# Substitutions in a minibinder against Methanolobus archease

The target was the protein archease from Methanolobus.

Target sequence: MSSEMDIDYEYLEHTADVRFRAYGKSLEQAFENAALAMLNVMVETSSVNNSLSVNIELTSFDLDSLLFEWLSEILFVFEVDELVFGRIEVNKITVDEDNEQCSLEATLYGESIDLSVHVFDTEVKAATYNDMRIENSDAGWMIQATVDT

Starting binder sequence: DKMLEEMEKLLAENKALIAEQKDNPEVRAILRQLFEIRQRLAIVEYKSPGASEAERKELEAEFKELKRLFNIMVEKVKAAQ

Predicted structure:
């Protein structure tokens, strides 16, 4: 552990991304929990006062793209509107595979970011498609996603 | 990645203006475009180098232009105050 003073330099391995799996009995619940998983990389969501809400409506051409846009929109609102969320409610996901159209309606509950109250850990810079999986089984839905940190 | 660092620096240097102007449609549109470049760059970094080269060059050109537009918008906002 600690005798690094005998070398002129070394390269340190560090991870620039985080991978998670989120689960739900419904597709909507899996999307909710994917959002919470990503947010909990940055902040303890249970510490957030859910005094305001933001509505989100998204349309994309398939579920993978919808998931990507879902996570990305949350990051946009977090960064630009300076809001943090403690509760995620995905009200409805509609899948129309014949027309290559998926939509999502959701409500995010949270508050304005206050650095004297909220303790932030790891910054999430972007959602990615890397190793993305959306799967349904008898046990329910599973979403695997990777975010760039 | 150098482009990501430049973008983060640009946003950090203008944090107060961004917070003040987040509901301004012109400012918000530019911020959305910067955010989209960052997302596309993150995706490109997971691709093989050969498959991503053209897209990286396109993103560099887009970021250069958008940075120029962002700085013009910042000056317009400051002049209006």
């Amino acid at each position: 552990m600690s005798s690094e003073m005998d070398i002129d330099y070394e390269y340190l391995e560090h991870t620039a991304d985080v991978r998670f799996r989120a689960y739900g009995k419904s597709l909507e619940q899996a999307f909710e929990n994917a959002a919470l998983a990503m947010l909990n990389v940055m902040v303890e969501t249970s510490s957030v006062n859910n005094s305001l809400s933001v509505n989100i409506e998204l349309t994309s051409f398939d579920l993978d793209s919808l998931l990507f846009e879902w996570l990305s929109e949350i990051l946009f609102v977090f960064e630009v509107d300076e809001l943090v969320f403690g509760r995620i409610e995905v009200n409805k996901i509609t899948v129309d595979e014949d027309n290559e159209q998926c939509s999502l309606e959701a409500t995010l509950y949270g508050e304005s970011i206050d650095l004297s109250v909220h303790v932030f850990d790891t910054e999430v810079k972007a959602a990615t498609y890397n190793d993305m999986r959306i799967e349904n089984s008898d046990a329910g839905w599973m979403i695997q996603a990777t975010v760039d940190t | 990645d150098k482009m990501l660092e430049e973008m983060e620096k640009l946003l950090a240097e203008n944090k107060a203006l961004i917070a003040e102007q987040k509901d301004n449609p012109e400012v918000r549109a530019i911020l959305r475009q910067l955010f989209e470049i960052r997302q596309r760059l993150a995706i490109v970094e997971y691709k093989s180098p050969g498959a991503s080269e053209a897209e990286r060059k396109e993103l560099e050109a887009e970021f250069k232009e958008l940075k120029r537009l962002f700085n013009i918008m910042v000056e317009k906002v400051k002049a209006a105050q």

All structures and binding effects described here were computed, and none was measured.

## K22R

The first candidate altered binder Lys22, a loop residue that only grazed target Val80 and Asp81. Predicted affinity was essentially unchanged, and the parent sequence was kept. Arg22 lay against target Asp81 and formed a salt bridge with Glu82, suggesting that either basic side chain suited this acidic edge.

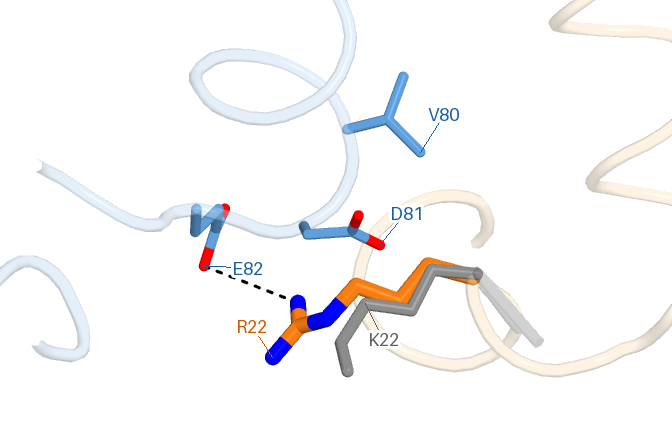
K22R beside target Val80, Asp81 and Glu82, with the old side chain in gray, the new one in orange and target residues in blue. Each close-up shows one of several predicted models, with close polar atoms joined by dashes; the description keeps to bonds found in a majority of the models.

## F35V

Binder Phe35, in helix 2, rested on Ser72, Leu75 and Phe76 of a target helix. The valine candidate ranked lower and was dropped. It had no reliably modelled pose, possibly because valine was too short to cover the surface occupied by the ring.

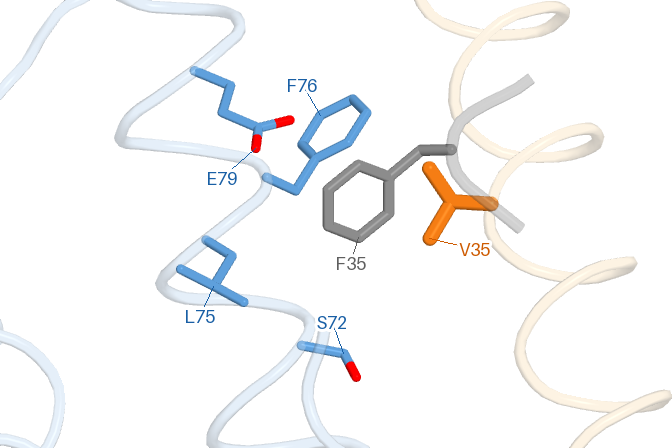
F35V with target Ser72, Leu75, Phe76 and Glu79.

## K22A and L31F

These substitutions replaced binder Lys22, at the fringe of target Val80 and Asp81, and Leu31, which contacted Val80 from helix 2. The pair was expected to reduce affinity and was not retained. Its placement on the target was uncertain, and either the lost charge or the bulkier ring could have been responsible.

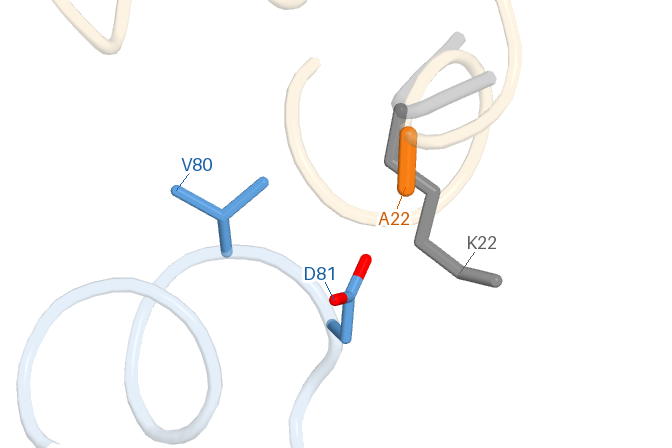
K22A near target Val80 and Asp81.

## A19R and F35L

Binder Ala19, in helix 1, had marginal contact with target Glu82, while Phe35 covered target Ser72, Leu75 and Phe76. Replacing both gave a poorer predicted binder, which was discarded. No dependable pose emerged. Loss of the aromatic ring was a plausible cause, as with valine, but A19R could also have contributed.

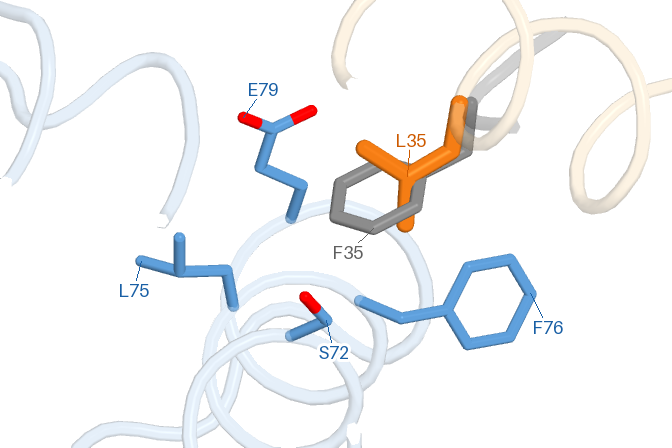
F35L laid onto the earlier design's pose, with target Ser72, Leu75, Phe76 and Glu79.

## R38K

In helix 2, binder Arg38 formed a salt bridge with target Glu79 and a hydrogen bond to the backbone of target Lys125. The lysine candidate ranked about level with the parent sequence, which stayed in place. Lys38 paired with target Glu79 and Glu123 and lay against Lys125, so the conserved charge probably served much the same purpose.

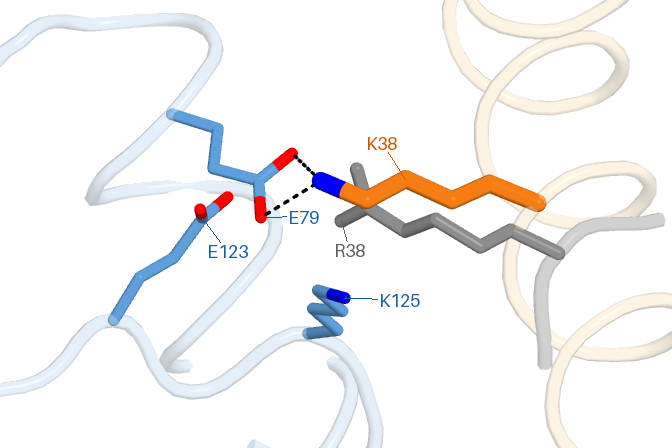
R38K among target Glu79, Glu123 and Lys125.

## K15H and L31D

This candidate changed binder Lys15, which brushed target Glu82 from helix 1, and Leu31, the partner of target Val80. Predicted affinity decreased, and neither substitution was kept. The binding geometry was unresolved. A carboxylate beside a nonpolar patch may have been costly to desolvate, although the effect of histidine could not be separated.

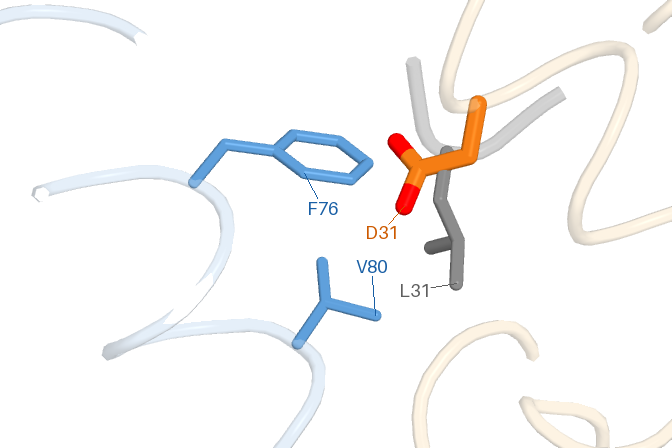
L31D beside target Phe76 and Val80.

## I43E

Binder Ile43, in helix 2, contacted the target's aromatic Phe68 and Tyr129. Glutamate here was expected to enhance affinity, and the candidate became the parent sequence. Glu43 retained only the Tyr129 contact, and binder Tyr46 no longer packed against target Asp17. These losses did not explain the gain, though a polar side chain may have suited a partly exposed position.

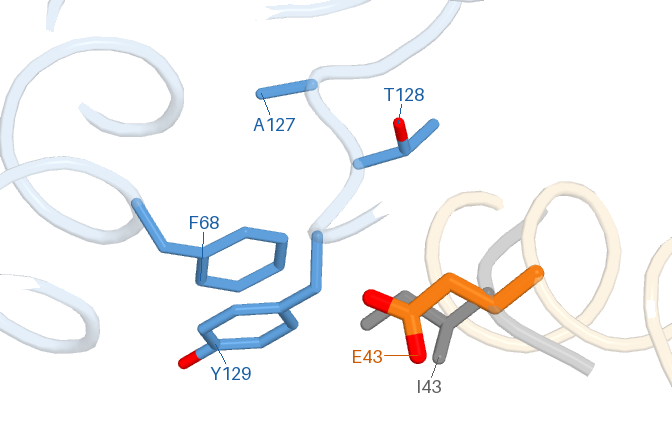
I43E with target Phe68, Ala127, Thr128 and Tyr129.

## R38K in the Glu43 background

In the new parent sequence, binder Arg38 held its salt bridge to target Glu79 but lacked the backbone hydrogen bond. This time lysine ranked higher and was carried forward. Lys38 kept the salt bridge, contacted target Lys125 and hydrogen-bonded to its backbone. Recovering that bond may explain why a previously neutral substitution now helped.

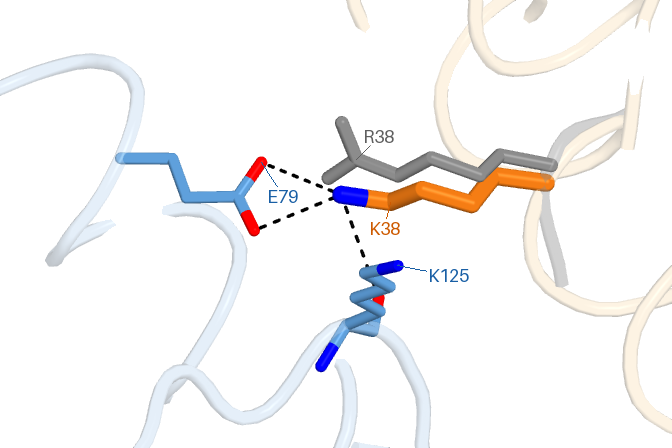
R38K between target Glu79 and Lys125.

## R32H

Binder Arg32, in helix 2, formed a salt bridge with target Glu73 and lay against Phe76. Histidine made a poorer predicted binder and was rejected. His32 still touched target Phe76 but offered Glu73 only a hydrogen bond, and binder Lys22 lost contact with target Asp81. The shorter, largely neutral imidazole was probably an incomplete replacement for the guanidinium group.

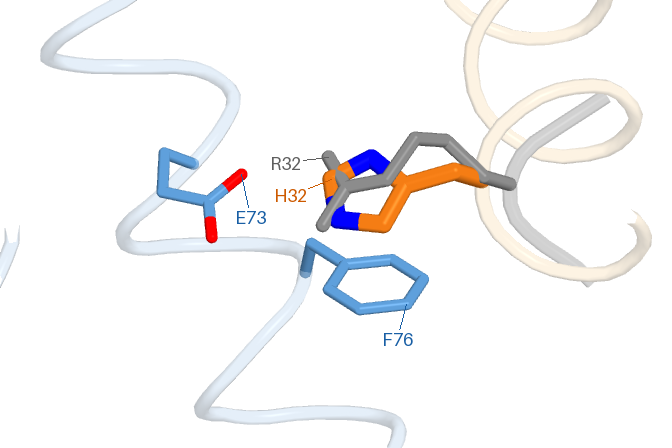
R32H with target Glu73 and Phe76.

## Q21F and A42V

Binder Gln21, in helix 1, had no persistent target contact, and Ala42, in helix 2, touched target Asp148. With both replaced, predicted affinity increased, and the pair entered the parent sequence. Phe21 made no lasting contact either, whereas Val42 reached target Ala126 as well as Asp148. A snugger fit against these target strands was plausible, but an indirect effect of Phe21 could not be excluded.

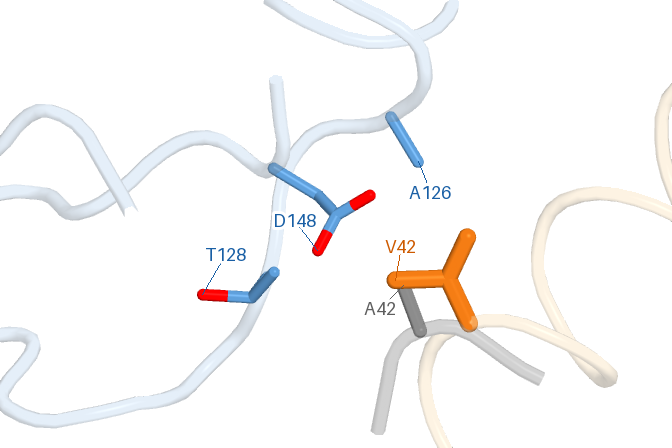
A42V with target Ala126, Thr128 and Asp148.

## K15R and V42F

Binder Lys15 now formed a salt bridge with target Glu82, and Val42 sat against target Ala126 and Asp148. The candidate replacing both ranked far lower and was abandoned. Arg15 preserved the salt bridge, while Phe42 added contact with target Lys125. Binder Tyr46 left target Thr128 and engaged Asp148, suggesting that the large ring crowded its neighborhood, though V42F was not tested alone.

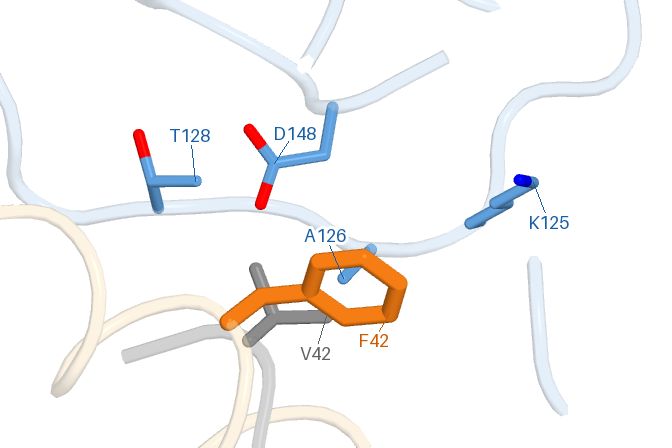
V42F with target Lys125, Ala126, Thr128 and Asp148.

## F35E

At this stage binder Phe35 spanned target Ser72, Leu75, Phe76 and Glu79. Predicted affinity fell sharply with glutamate, so phenylalanine stayed. Glu35 packed only against target Phe76 and brought its negative charge close to Glu79. Lost nonpolar coverage and repulsion probably outweighed a new contact between binder Leu31 and target Phe76.

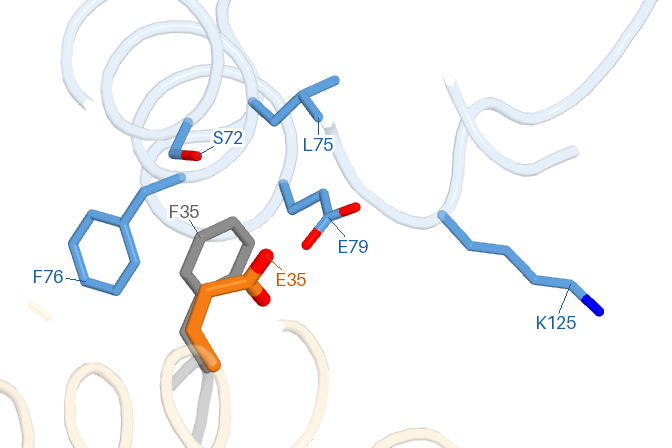
F35E with target Ser72, Leu75, Phe76, Glu79 and Lys125.

## R28M and Q39L

Both positions lay in binder helix 2. Arg28 contacted target Phe76 and formed a salt bridge with Asp81, while Gln39 touched target Phe68 and hydrogen-bonded to Ser72. The candidate was a much poorer predicted binder and was set aside. Met28 touched target Val80 instead, and Leu39 met Phe68 and Ser72 without the hydrogen bond. The pose shifted, bringing binder Glu43 near the like-charged target Glu69. The two lost polar interactions may have helped hold the helix in register.

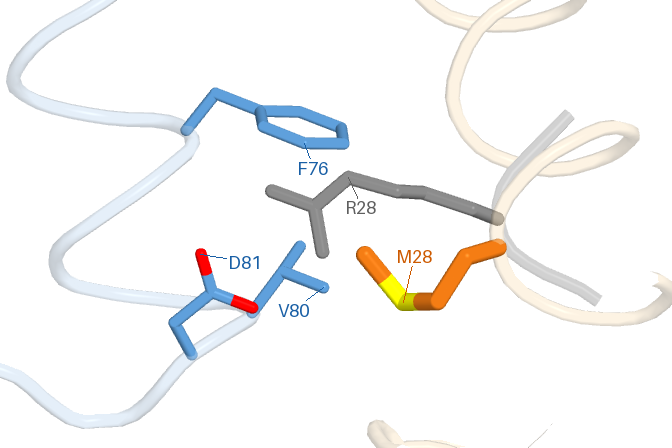
R28M with target Phe76, Val80 and Asp81.

## R32K and E62M

This candidate replaced binder Arg32, the partner of target Glu73 and Phe76, and Glu62, a helix 3 residue without sustained target contact. It was expected to reduce affinity substantially and was not adopted. Lys32 kept both interactions and Met62 gained none, so the contacts did not account for the drop. Arginine's geometry or Glu62's role within the binder may have mattered.

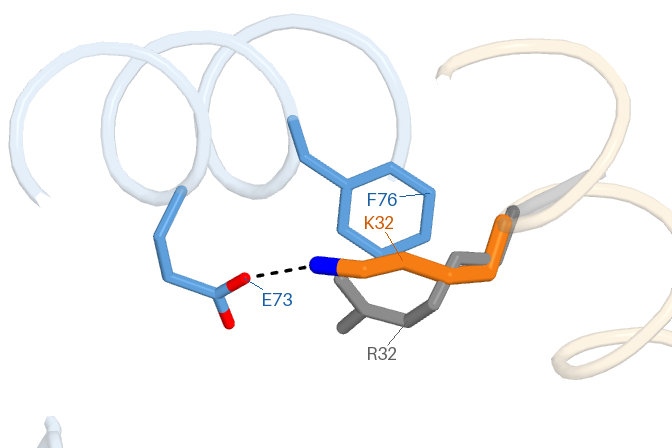
R32K with target Glu73 and Phe76.

## K15E and L31Y

Binder Lys15 was paired with target Glu82, and Leu31 rested on target Val80. Substituting both caused a large decrease in predicted affinity, leaving the parent sequence unchanged. The candidate could not be placed with confidence. Glu15 may have been repelled by target Glu82, and tyrosine may have fitted poorly where leucine had sat.

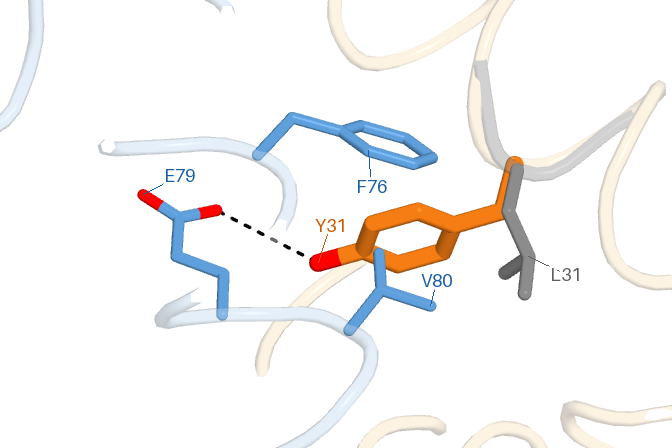
L31Y with target Phe76, Glu79 and Val80.

## L17F and Q39E

Binder Leu17, in helix 1, made no consistent target contact, while Gln39 touched target Phe68 and hydrogen-bonded to Ser72. This candidate was a better predicted binder and became the parent sequence. Glu39 preserved both interactions, Phe17 made no steady ones, and binder Leu31 gained contact with target Phe76. The carboxylate may have accepted the serine's hydrogen bond more strongly, or Phe17 may have adjusted the binder's internal packing.

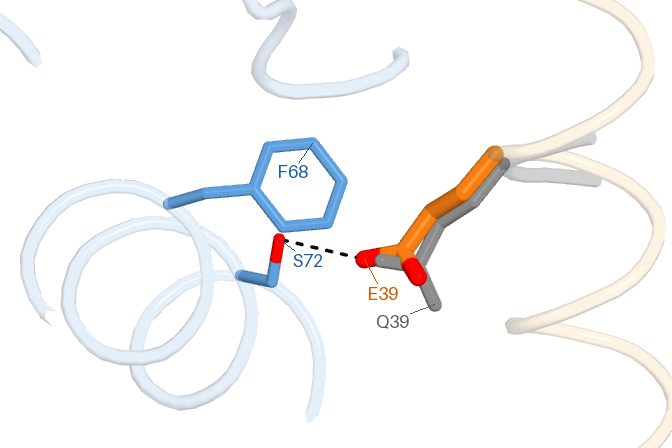
Q39E with target Phe68 and Ser72.

## K38Q and Y46F

Binder Lys38 engaged target Glu79 and the Lys125 backbone. Further along helix 2, Tyr46 hydrogen-bonded to target Asp17 and lay against Thr128 and Asn130. The double substitution ranked lower and was not kept. Gln38 retained the backbone bond without the salt bridge, and Phe46 retained the packing without the hydrogen bond. Binder Lys15 and Phe35 also lost contact with target Glu82 and Glu79, respectively. Removing either the charge or the hydroxyl could have weakened predicted binding.

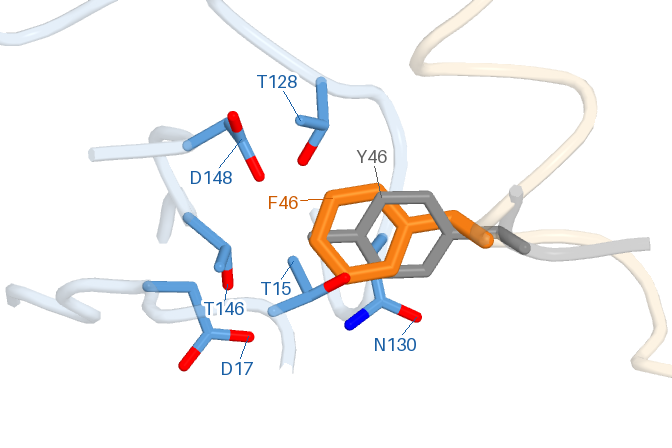
Y46F with target Thr15, Asp17, Thr128, Asn130, Thr146 and Asp148.

## R32L and F35L

Binder Arg32 and Phe35 both contacted target Phe76, with Arg32 also bridging to Glu73 and Phe35 covering Ser72, Leu75 and Glu79. Leucine at both positions was expected to reduce affinity greatly, and the candidate was discarded. No credible pose was obtained, probably because the same target helix lost a charged partner and an aromatic one together.

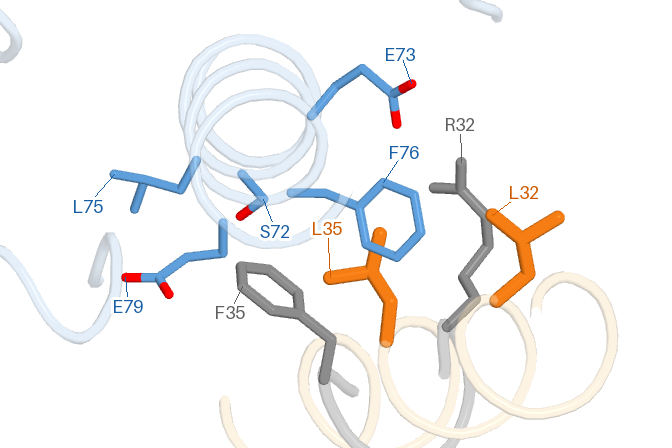
R32L and F35L with target Ser72, Glu73, Leu75, Phe76 and Glu79.

## R32Q

Glutamine replaced binder Arg32, which paired with target Glu73 and rested on Phe76. Predicted affinity decreased, and arginine was retained. Gln32 kept the Phe76 contact but not the salt bridge. Charge probably mattered here, although the lysine candidate suggested that it might not be sufficient.

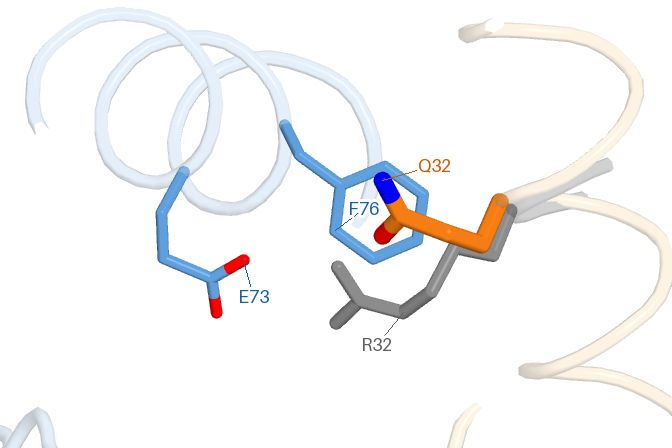
R32Q with target Glu73 and Phe76.

## The resulting design

The best design carried L17F, Q21F, R38K, Q39E, A42V and I43E. It ranked far higher than the starting binder, and its interface was modelled with confidence.

Final binder sequence: DKMLEEMEKLLAENKAFIAEFKDNPEVRAILRQLFEIKERLVEVEYKSPGASEAERKELEAEFKELKRLFNIMVEKVKAAQ

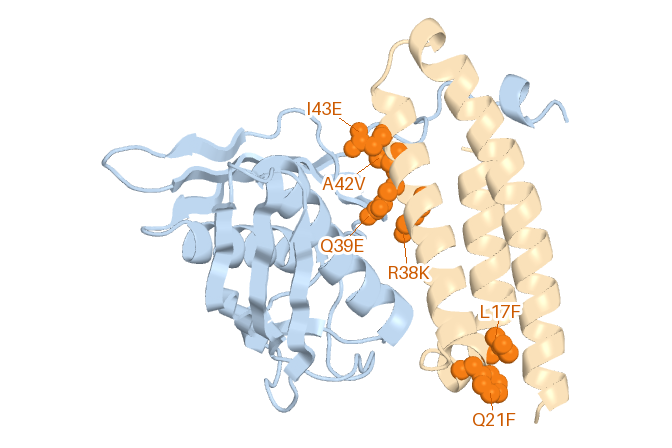
The final complex, with the target in pale blue, the binder in pale orange and side chains that differ from the start as orange spheres.

## What the predictions favored

The predictions favored an interface carried by binder helix 2, centered on an aromatic Phe35 over target Ser72, Leu75, Phe76 and Glu79, with Leu31 against target Phe76 and Val80. Basic binder residues met the surrounding target acids: Arg28 and Lys22 with Asp81, Arg32 with Glu73, Lys38 with Glu79, and Lys15 with Glu82.

Further along the helix, the favored binder had a hydrogen-bond acceptor, Glu39, at target Ser72 and a compact Val42 against target Ala126 and Asp148. Binder Glu43 lay against target Tyr129 and, in the final model, hydrogen-bonded to its backbone, while binder Tyr46 offered a hydroxyl to target Asp17. Binder Phe17 and Phe21 arrived alongside other substitutions and had no established role.

The clearest changes to avoid were a smaller or acidic residue at binder position 35 and histidine or glutamine in place of Arg32. Evidence from paired substitutions also argued against aromatic or acidic residues at 31, a large ring at 42, and removal of the charges or hydrogen-bonding groups at 28, 38, 39 and 46.